The target was an RNA methyltransferase from Janibacter, possibly just one domain of it.

Target sequence: MAIDEQLADRVRDALFARGIEWEERRMFGALIFLVGGSILMGVRGGGGLLVRVDPQEGERLLADAGRYYARVADMGGRGMGPSWLDVSPDAVEDETGLAHWIEACLRRAP

Starting minibinder sequence: MEEVLRELRELLKREEYFDVPMKLVEVVSKISPKEAVELARKVRDMVKEQVKESPSKALIELFEMMEKEYEELKEELKNQ

Predicted structure:
């Protein structure tokens, strides 16, 4: 049930370790992390991430999707472009995977 | 409020449906709970009208997301 709380704690620790200030807001079934008033990522129920990346970065990451366990976020069967990615729990199982996605999101400057 | 609604209407026109709830998250973080409830209601109504005109699975899912979140925001305000 509450495995998204463990992922949320890992995100908090990672941001704290980097000296980054953030805000949290629970909306739309996710715990959403904001940095500088802009969405960084969301922790979904079930232990995955919704991430927002630069669209060119998203295209590059999706071209290597098997390596990163990520796909275009979907709404009613409609893909939501290369900027919104749905990242599998497997992709962030270890700290290296989580760090990768946090840094990808941070490279999308607000 | 008017500027935010204009921006959200532009997102709907471009069929950038996932950006609608995400823009709301960013705005709600900056406004009062009462203003958040009002904004969510107006956006839900905006999406509902577009569903009536040109339904699609993505638009219907967006409407359901907006309806659920509007109810949750009302409940949060009530419990403060």
């Amino acid at each position: 049930m509450a495995i998204d709380e463990q992922l949320a704690d890992r995100v908090r620790d990672a941001l704290f370790a980097r000296g980054i200030e953030w805000e949290e807001r629970r909306m739309f079934g996710a715990l959403i992390f904001l940095v500088g008033g802009s969405i960084l990522m969301g922790v979904r129920g079930g232990g995955g991430l919704l991430v927002r990346v630069d669209p060119q970065e998203g295209e590059r990451l999706l071209a290597d999707a098997g390596r990163y366990y990520a796909r275009v976020a979907d709404m009613g069967g409609r893909g939501m472009g290369p900027s919104w990615l749905d990242v599998s729990p497997d992709a962030v199982e270890d700290e290296t995977g989580l760090a990768h996605w946090i840094e990808a999101c941070l490279r999308r400057a607000p | 409020m008017e500027e935010v609604l204009r921006e959200l209407r532009e997102l709907l026109k471009r069929e950038e449906y996932f950006d609608v709830p995400m823009k709301l998250v960013e705005v709600v973080s900056k406004i009062s709970p009462k203003e958040a409830v009002e904004l969510a209601r107006k956006v839900r109504d905006m999406v509902k009208e577009q569903v009536k005109e040109s339904p699609s699975k993505a638009l219907i899912e967006l409407f359901e997301m907006m309806e659920k979140e509007y109810e949750e925001l009302k409940e949060e305000l009530k419990n403060q």

All structures and changes in binding described here were computed predictions, and none was checked by experiment.

The first variant changed the binder's E to D at position 15 and P to Y at position 21, and it ranked lower than the start. The shorter D15, in a loop, kept the salt bridge to the target's R78 but lost a backbone hydrogen bond to it. Y21, in helix 2, lay against the target's F28 as proline had. The lost bond or the added bulk could have been responsible, and the start remained the working design.

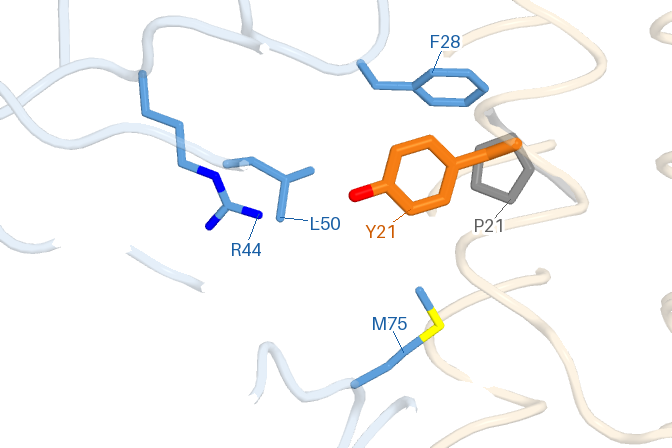
P to Y at binder position 21 near the target's F28, R44, L50 and M75, with the old side chain gray, the new one orange and target residues blue. Only one of the repeated predictions is pictured each time, with dashes for its possible hydrogen bonds; only those that persist from model to model count as bonds in the text.

With S to A at position 29 and K to S at position 57, the predicted effect was roughly neutral. Like serine, A29 only grazed the target's E23, R25 and L34. In helix 4, S57 still met the target's G76, suggesting that this contact did not need a long, charged side chain. Neither mutation was kept.

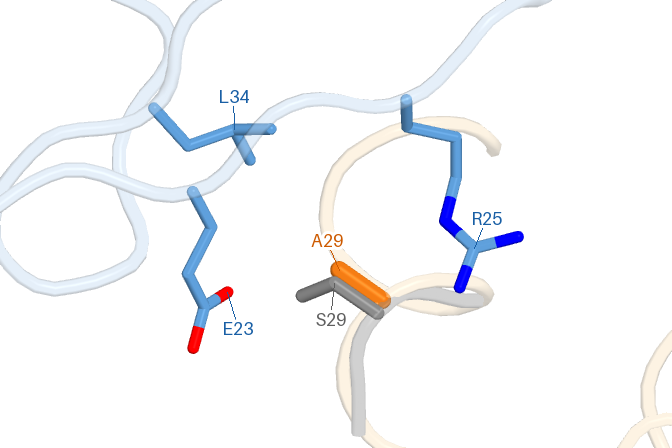
S to A at binder position 29, with the target's E23, R25 and L34.

E to W at position 61, paired with L to Y at position 73, scored far below the working design. In helix 4, E61 had rested on the target's M75 and hydrogen-bonded to the backbone of G76. Tryptophan touched both residues but made no such bond, and the binder's D19 lost its hydrogen bond to the target's W84. Y73 gained packing on the target's M27, which apparently could not make up the difference.

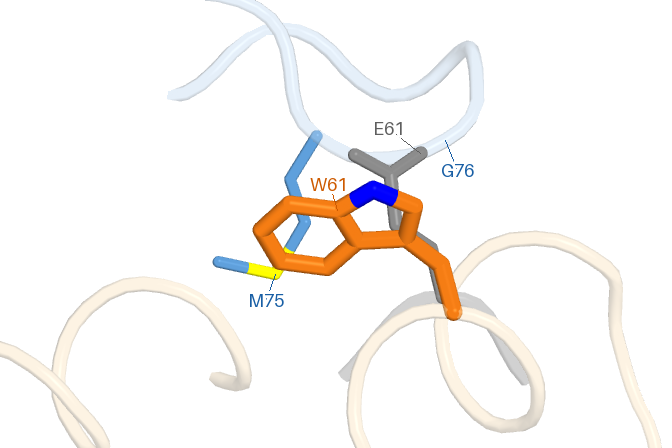
E to W at binder position 61, with the target's M75 and G76.

A variant carrying P to A at position 21 and S to A at position 29 ranked higher. A21 kept the contact with the target's F28, and A29 now settled against the target's L34. The binder's E26 also reached L34, while its V25 lost that contact. Alanine suits a helix and lacks proline's backbone constraint, so helix 2 may have seated better. Since A29 had earlier been part of a neutral pair, A21 was a plausible contributor, though it was never tested alone. Both mutations entered the working design.

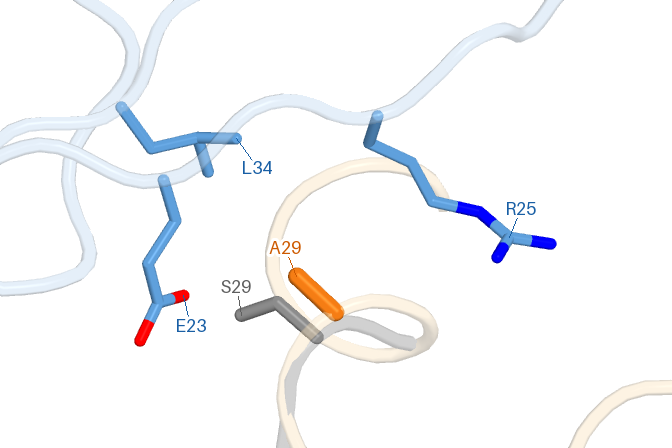
S to A at binder position 29, shown beside the target's E23, R25 and L34.

The predicted effect of E to A at position 26 with E to R at position 61 was negative. From helix 2, E26 had lain along the target's L34, S38 and I39, hydrogen-bonded to the backbone of I39 and formed a salt bridge with R52. Alanine gave all this up and merely brushed L34 and G37. R61 stayed against the target's M75 and G76 without the hydrogen bond, so polar anchors were lost on both helices.

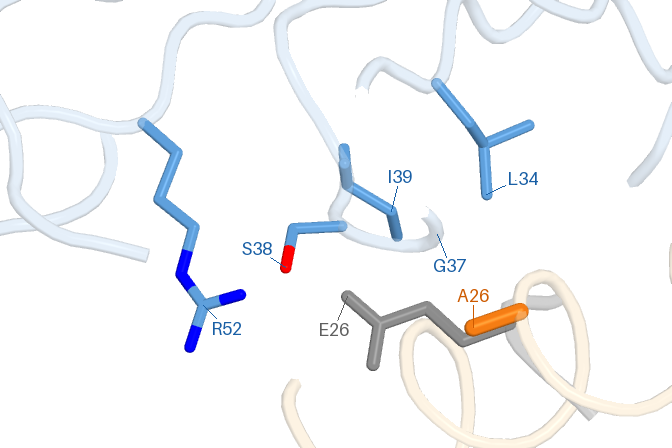
E to A at binder position 26, with the target's L34, G37, S38, I39 and R52.

Changing E to Q at position 35 and K to R at position 42 left the ranking about the same. Both positions lay in helix 3 and had no lasting contact with the target before or after, which probably explained the indifference. The working design stayed as it was.

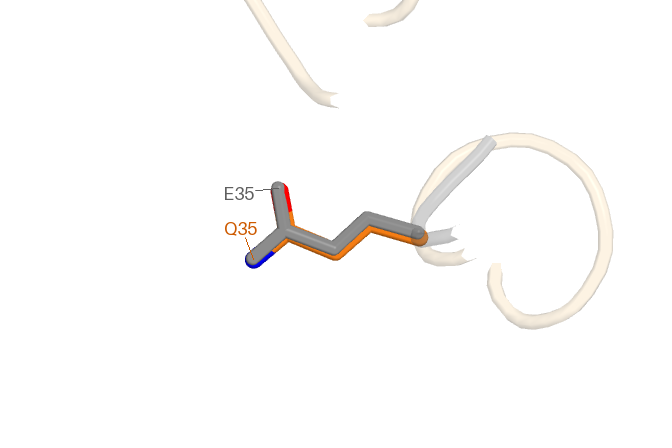
E to Q at binder position 35, with no target residue near enough to be drawn.

E to A at position 26 returned alongside E to K at position 61, and the variant scored below the working design. A26 again lacked the bonds to the target's I39 and R52. Like arginine, K61 touched the target's M75 and G76 without bonding to the backbone. A glutamate can accept a hydrogen bond from a backbone NH, which neither basic side chain can do.

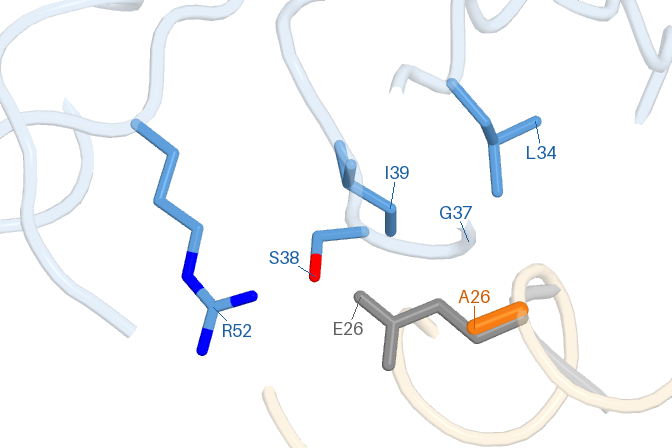
E to A at binder position 26, beside the target's L34, G37, S38, I39 and R52.

Combining E to N at position 61 with L to Y at position 73 was expected to hurt binding greatly. Asparagine can accept hydrogen bonds, but it was perhaps too short here, touching the target's M75 and missing G76. Y73 again leaned on the target's M27, while the nearby binder residue E76 lost its salt bridge to the target's R25. Either site could have carried the cost.

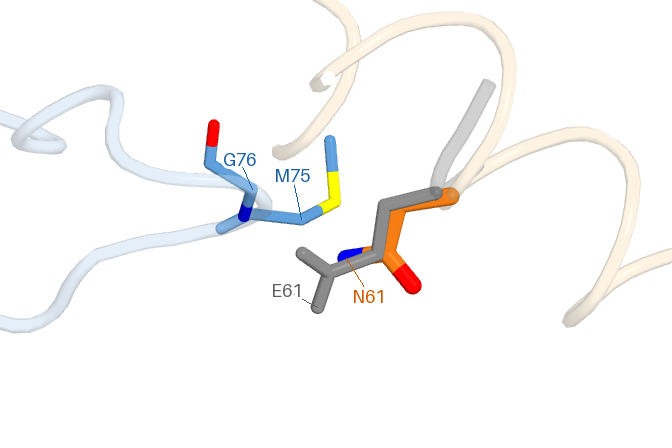
E to N at binder position 61, with the target's M75 and G76.

A to F at position 58 and M to A at position 65, both in helix 4, together ranked lower. F58 spread across the target's G76, G77 and R78, where alanine had touched only R78. A65 kept the target's F28 but no longer reached M75, and the binder's Y17 and E61 also came away from M75, although its L62 moved in. Broader coverage of this target loop seemed a poor exchange for the original fit around M75.

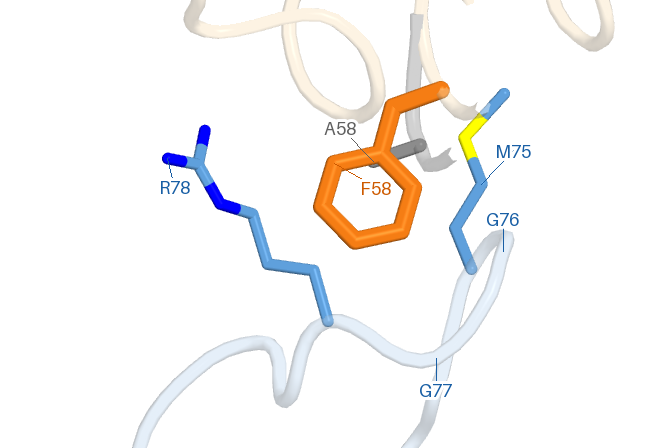
A to F at binder position 58, with the target's M75, G76, G77 and R78.

For A to S at position 21 with E to D at position 69, the predicted effect was negative. S21 still touched the target's F28. In helix 4, D69 kept both the contact with the target's M27 and the hydrogen bond to the backbone of F28, but stopped packing against F28. A shorter acid and a more polar neighbor may have suited that aromatic ring less well.

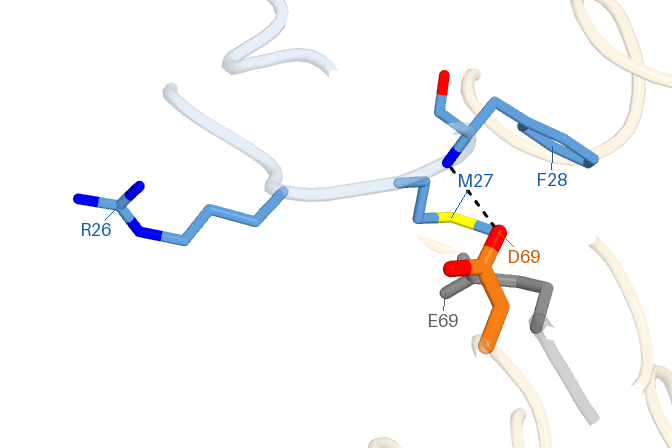
E to D at binder position 69, with the target's R26, M27 and F28.

The variant with D to L at position 19 and K to R at position 30 scored above the working design. By this stage D19, in helix 2, had only a marginal contact with the target's W84, whereas leucine packed against it. A nonpolar side chain on an indole ring was the likelier explanation, since position 30 made no persistent target contact as either residue, but the two were not separated. Both mutations were carried forward.

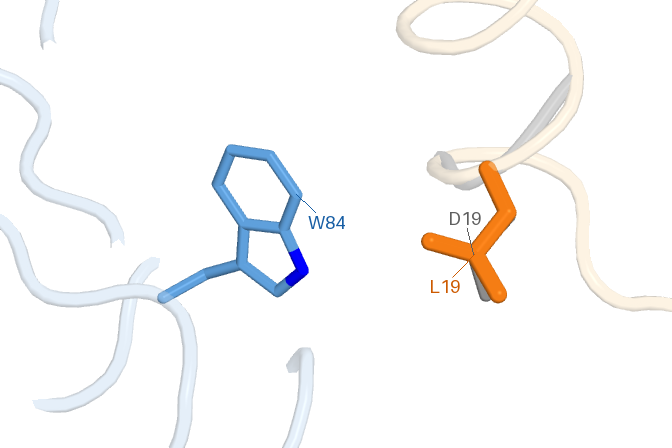
D to L at binder position 19, with the target's W84.

F to K at position 18 with E to H at position 26 ranked much lower. From helix 2, F18 had sat against the target's L50, M80 and W84. Lysine left L50 and W84, hydrogen-bonded to the backbone of the target's D74 and brought its positive charge near R44. H26 traded the glutamate's contacts for a hydrogen bond to the backbone of the target's G37. The new bonds were apparently no substitute for hydrophobic packing and a salt bridge.

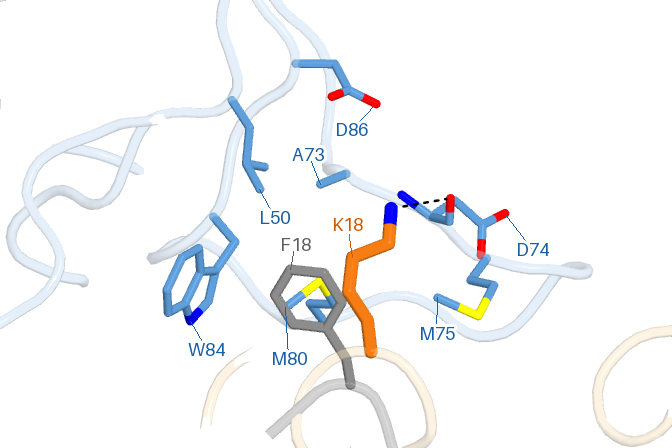
F to K at binder position 18, with target residues including L50, D74, M75, M80 and W84.

Mutating E to H at position 61 and L to F at position 73 was expected to hurt. H61 touched the target's M75 and G76 but lacked the backbone hydrogen bond, like the earlier replacements there. F73 reached the target's M27, as tyrosine had. Because these aromatic residues always came with a mutation at position 61, their own effect remained uncertain.

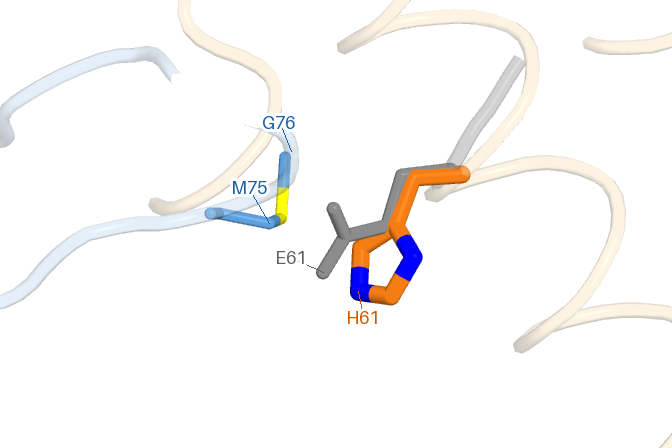
E to H at binder position 61, with the target's M75 and G76.

With F to M at position 18 and E to L at position 69, the variant scored well below the working design. Methionine, though hydrophobic, lay against the target's M75 and M80 and lost L50 and W84. L69 preserved the packing on the target's M27 and F28, but its side chain could not hydrogen-bond to the F28 backbone. Both losses probably mattered.

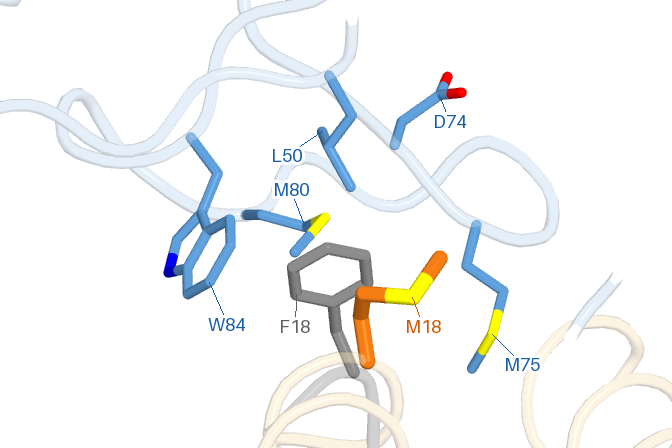
F to M at binder position 18, with the target's L50, D74, M75, M80 and W84.

The predicted effect was strongly negative for L to F at position 19 with E to D at position 26. F19 kept the contact with the target's W84. D26 retained its charge but only touched the target's I39, losing both the backbone hydrogen bond and the salt bridge to R52. This suggested that the acid needed the full reach of glutamate, although the larger ring at position 19 may also have contributed.

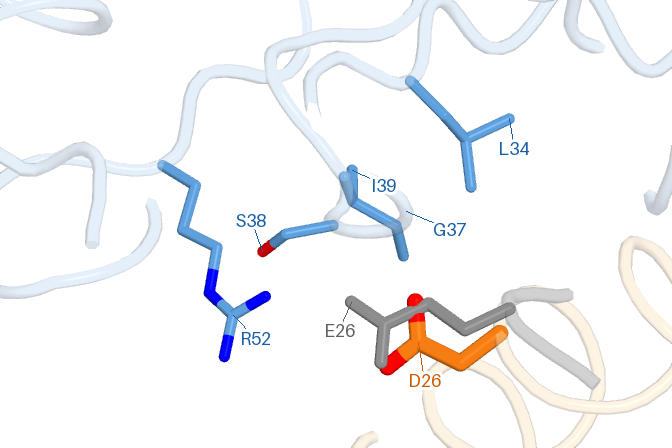
E to D at binder position 26, with the target's L34, G37, S38, I39 and R52.

V to A at position 25 together with E to P at position 26 ranked far lower. In helix 2, V25 had nestled among the target's M27, F28, I32 and I39, and alanine hardly reached that hydrophobic patch. P26 touched the target's L34 and I39 but made neither of the glutamate's polar interactions, and a proline here may also have strained the helix.

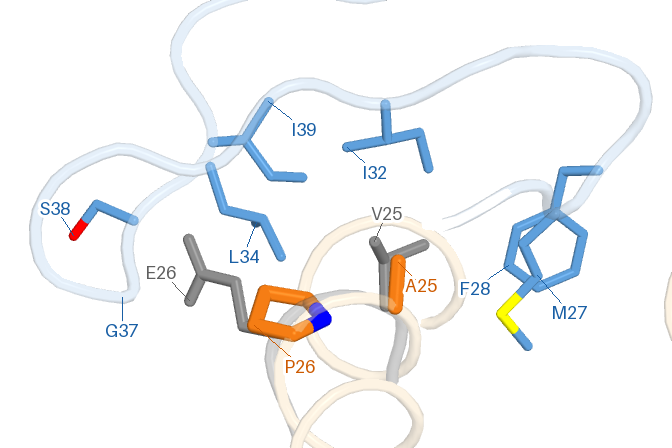
E to P at binder position 26 and V to A at position 25, with target residues including M27, F28, I32, L34 and I39.

E to K at position 26 and E to L at position 69 were together expected to hurt substantially. K26 still touched the target's I39, but placed a positive charge beside R52, presumably turning attraction into repulsion. L69 once more covered the target's M27 and F28 without the backbone hydrogen bond.

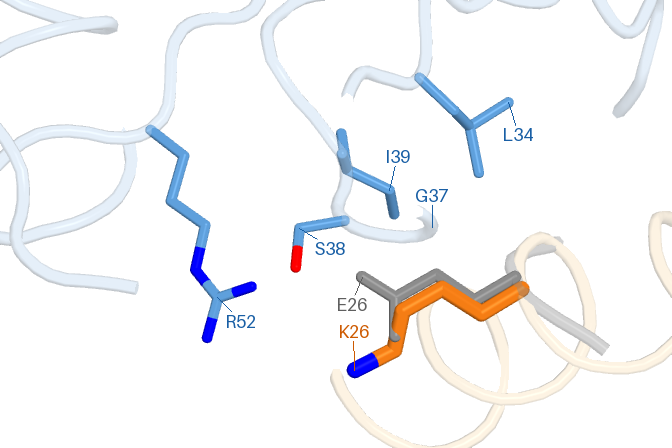
E to K at binder position 26, with the target's L34, G37, S38, I39 and R52.

A variant with V to L at position 25 and E to K at position 61 scored below the working design. Leucine kept all of valine's partners and added the target's L34, while K61 again lacked the hydrogen bond to the target's G76. That missing bond could have accounted for the result, leaving it unclear whether leucine fitted any better or worse.

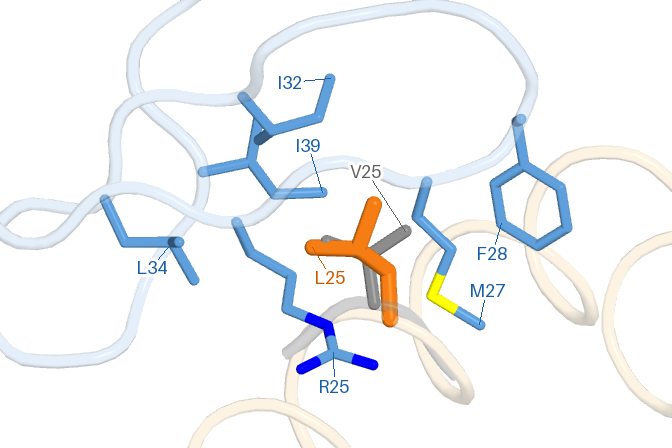
V to L at binder position 25, with the target's R25, M27, F28, I32, L34 and I39.

F to L at position 18 with L to P at position 19 ranked about level with the working design. Unlike lysine and methionine, L18 held on to the target's L50 and W84 as well as M80, and it also touched M75. P19 stayed against W84, and its place near the start of helix 2 may have made proline tolerable. Neither mutation was adopted.

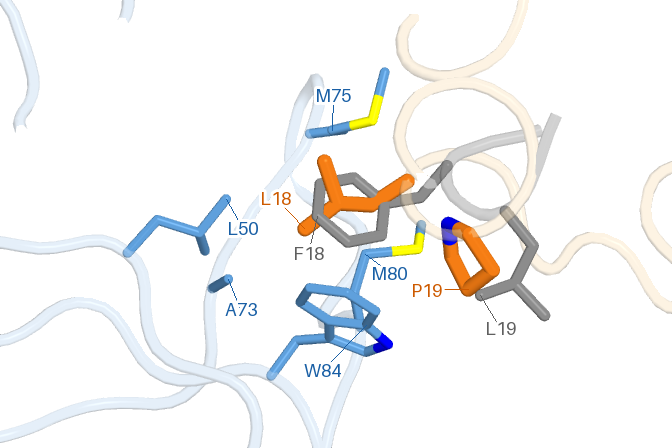
F to L at binder position 18 and L to P at position 19, with the target's L50, A73, M75, M80 and W84.

The best design overall therefore carried D to L at position 19, P to A at position 21, S to A at position 29 and K to R at position 30. It ranked far higher than the start, and its interface was predicted with confidence.

Final sequence: MEEVLRELRELLKREEYFLVAMKLVEVVARISPKEAVELARKVRDMVKEQVKESPSKALIELFEMMEKEYEELKEELKNQ

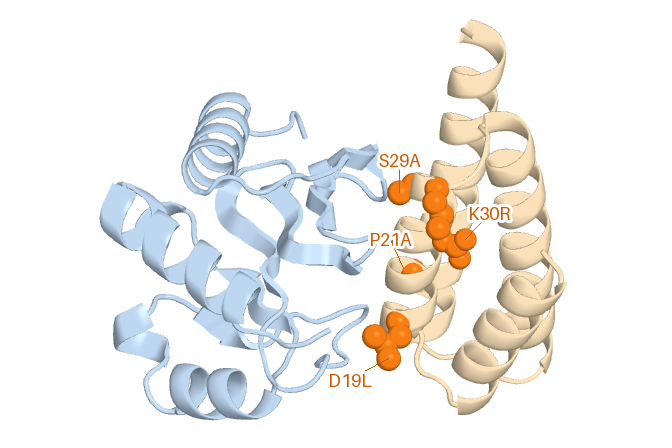
The whole final complex, with the target pale blue, the binder pale orange and the side chains that differ from the start as orange spheres.

Although mutations always came in pairs, the predictions consistently favored hydrophobic packing from helices 2 and 4, held by well-placed glutamates. At binder position 18 they favored F or L reaching the target's L50, M80 and W84, with L19 and M22 also covering W84. The binder's V25 filled the patch around the target's M27, F28, I32 and I39, flanked by small alanines at positions 21 and 29, and its M65 spanned the target's F28 and M75.

The favored polar anchors were the binder's E26, bonded to the target's R52 and I39 backbone, E61 to the G76 backbone, E69 to the F28 backbone, and E15 to R78. Every variant that replaced one of these ranked lower, even with aspartate. The predictions thus argued against shortening, neutralizing or reversing those acids, against a charge at position 18, against shrinking position 25 or 65, and against expecting extra aromatic bulk to repay a lost hydrogen bond.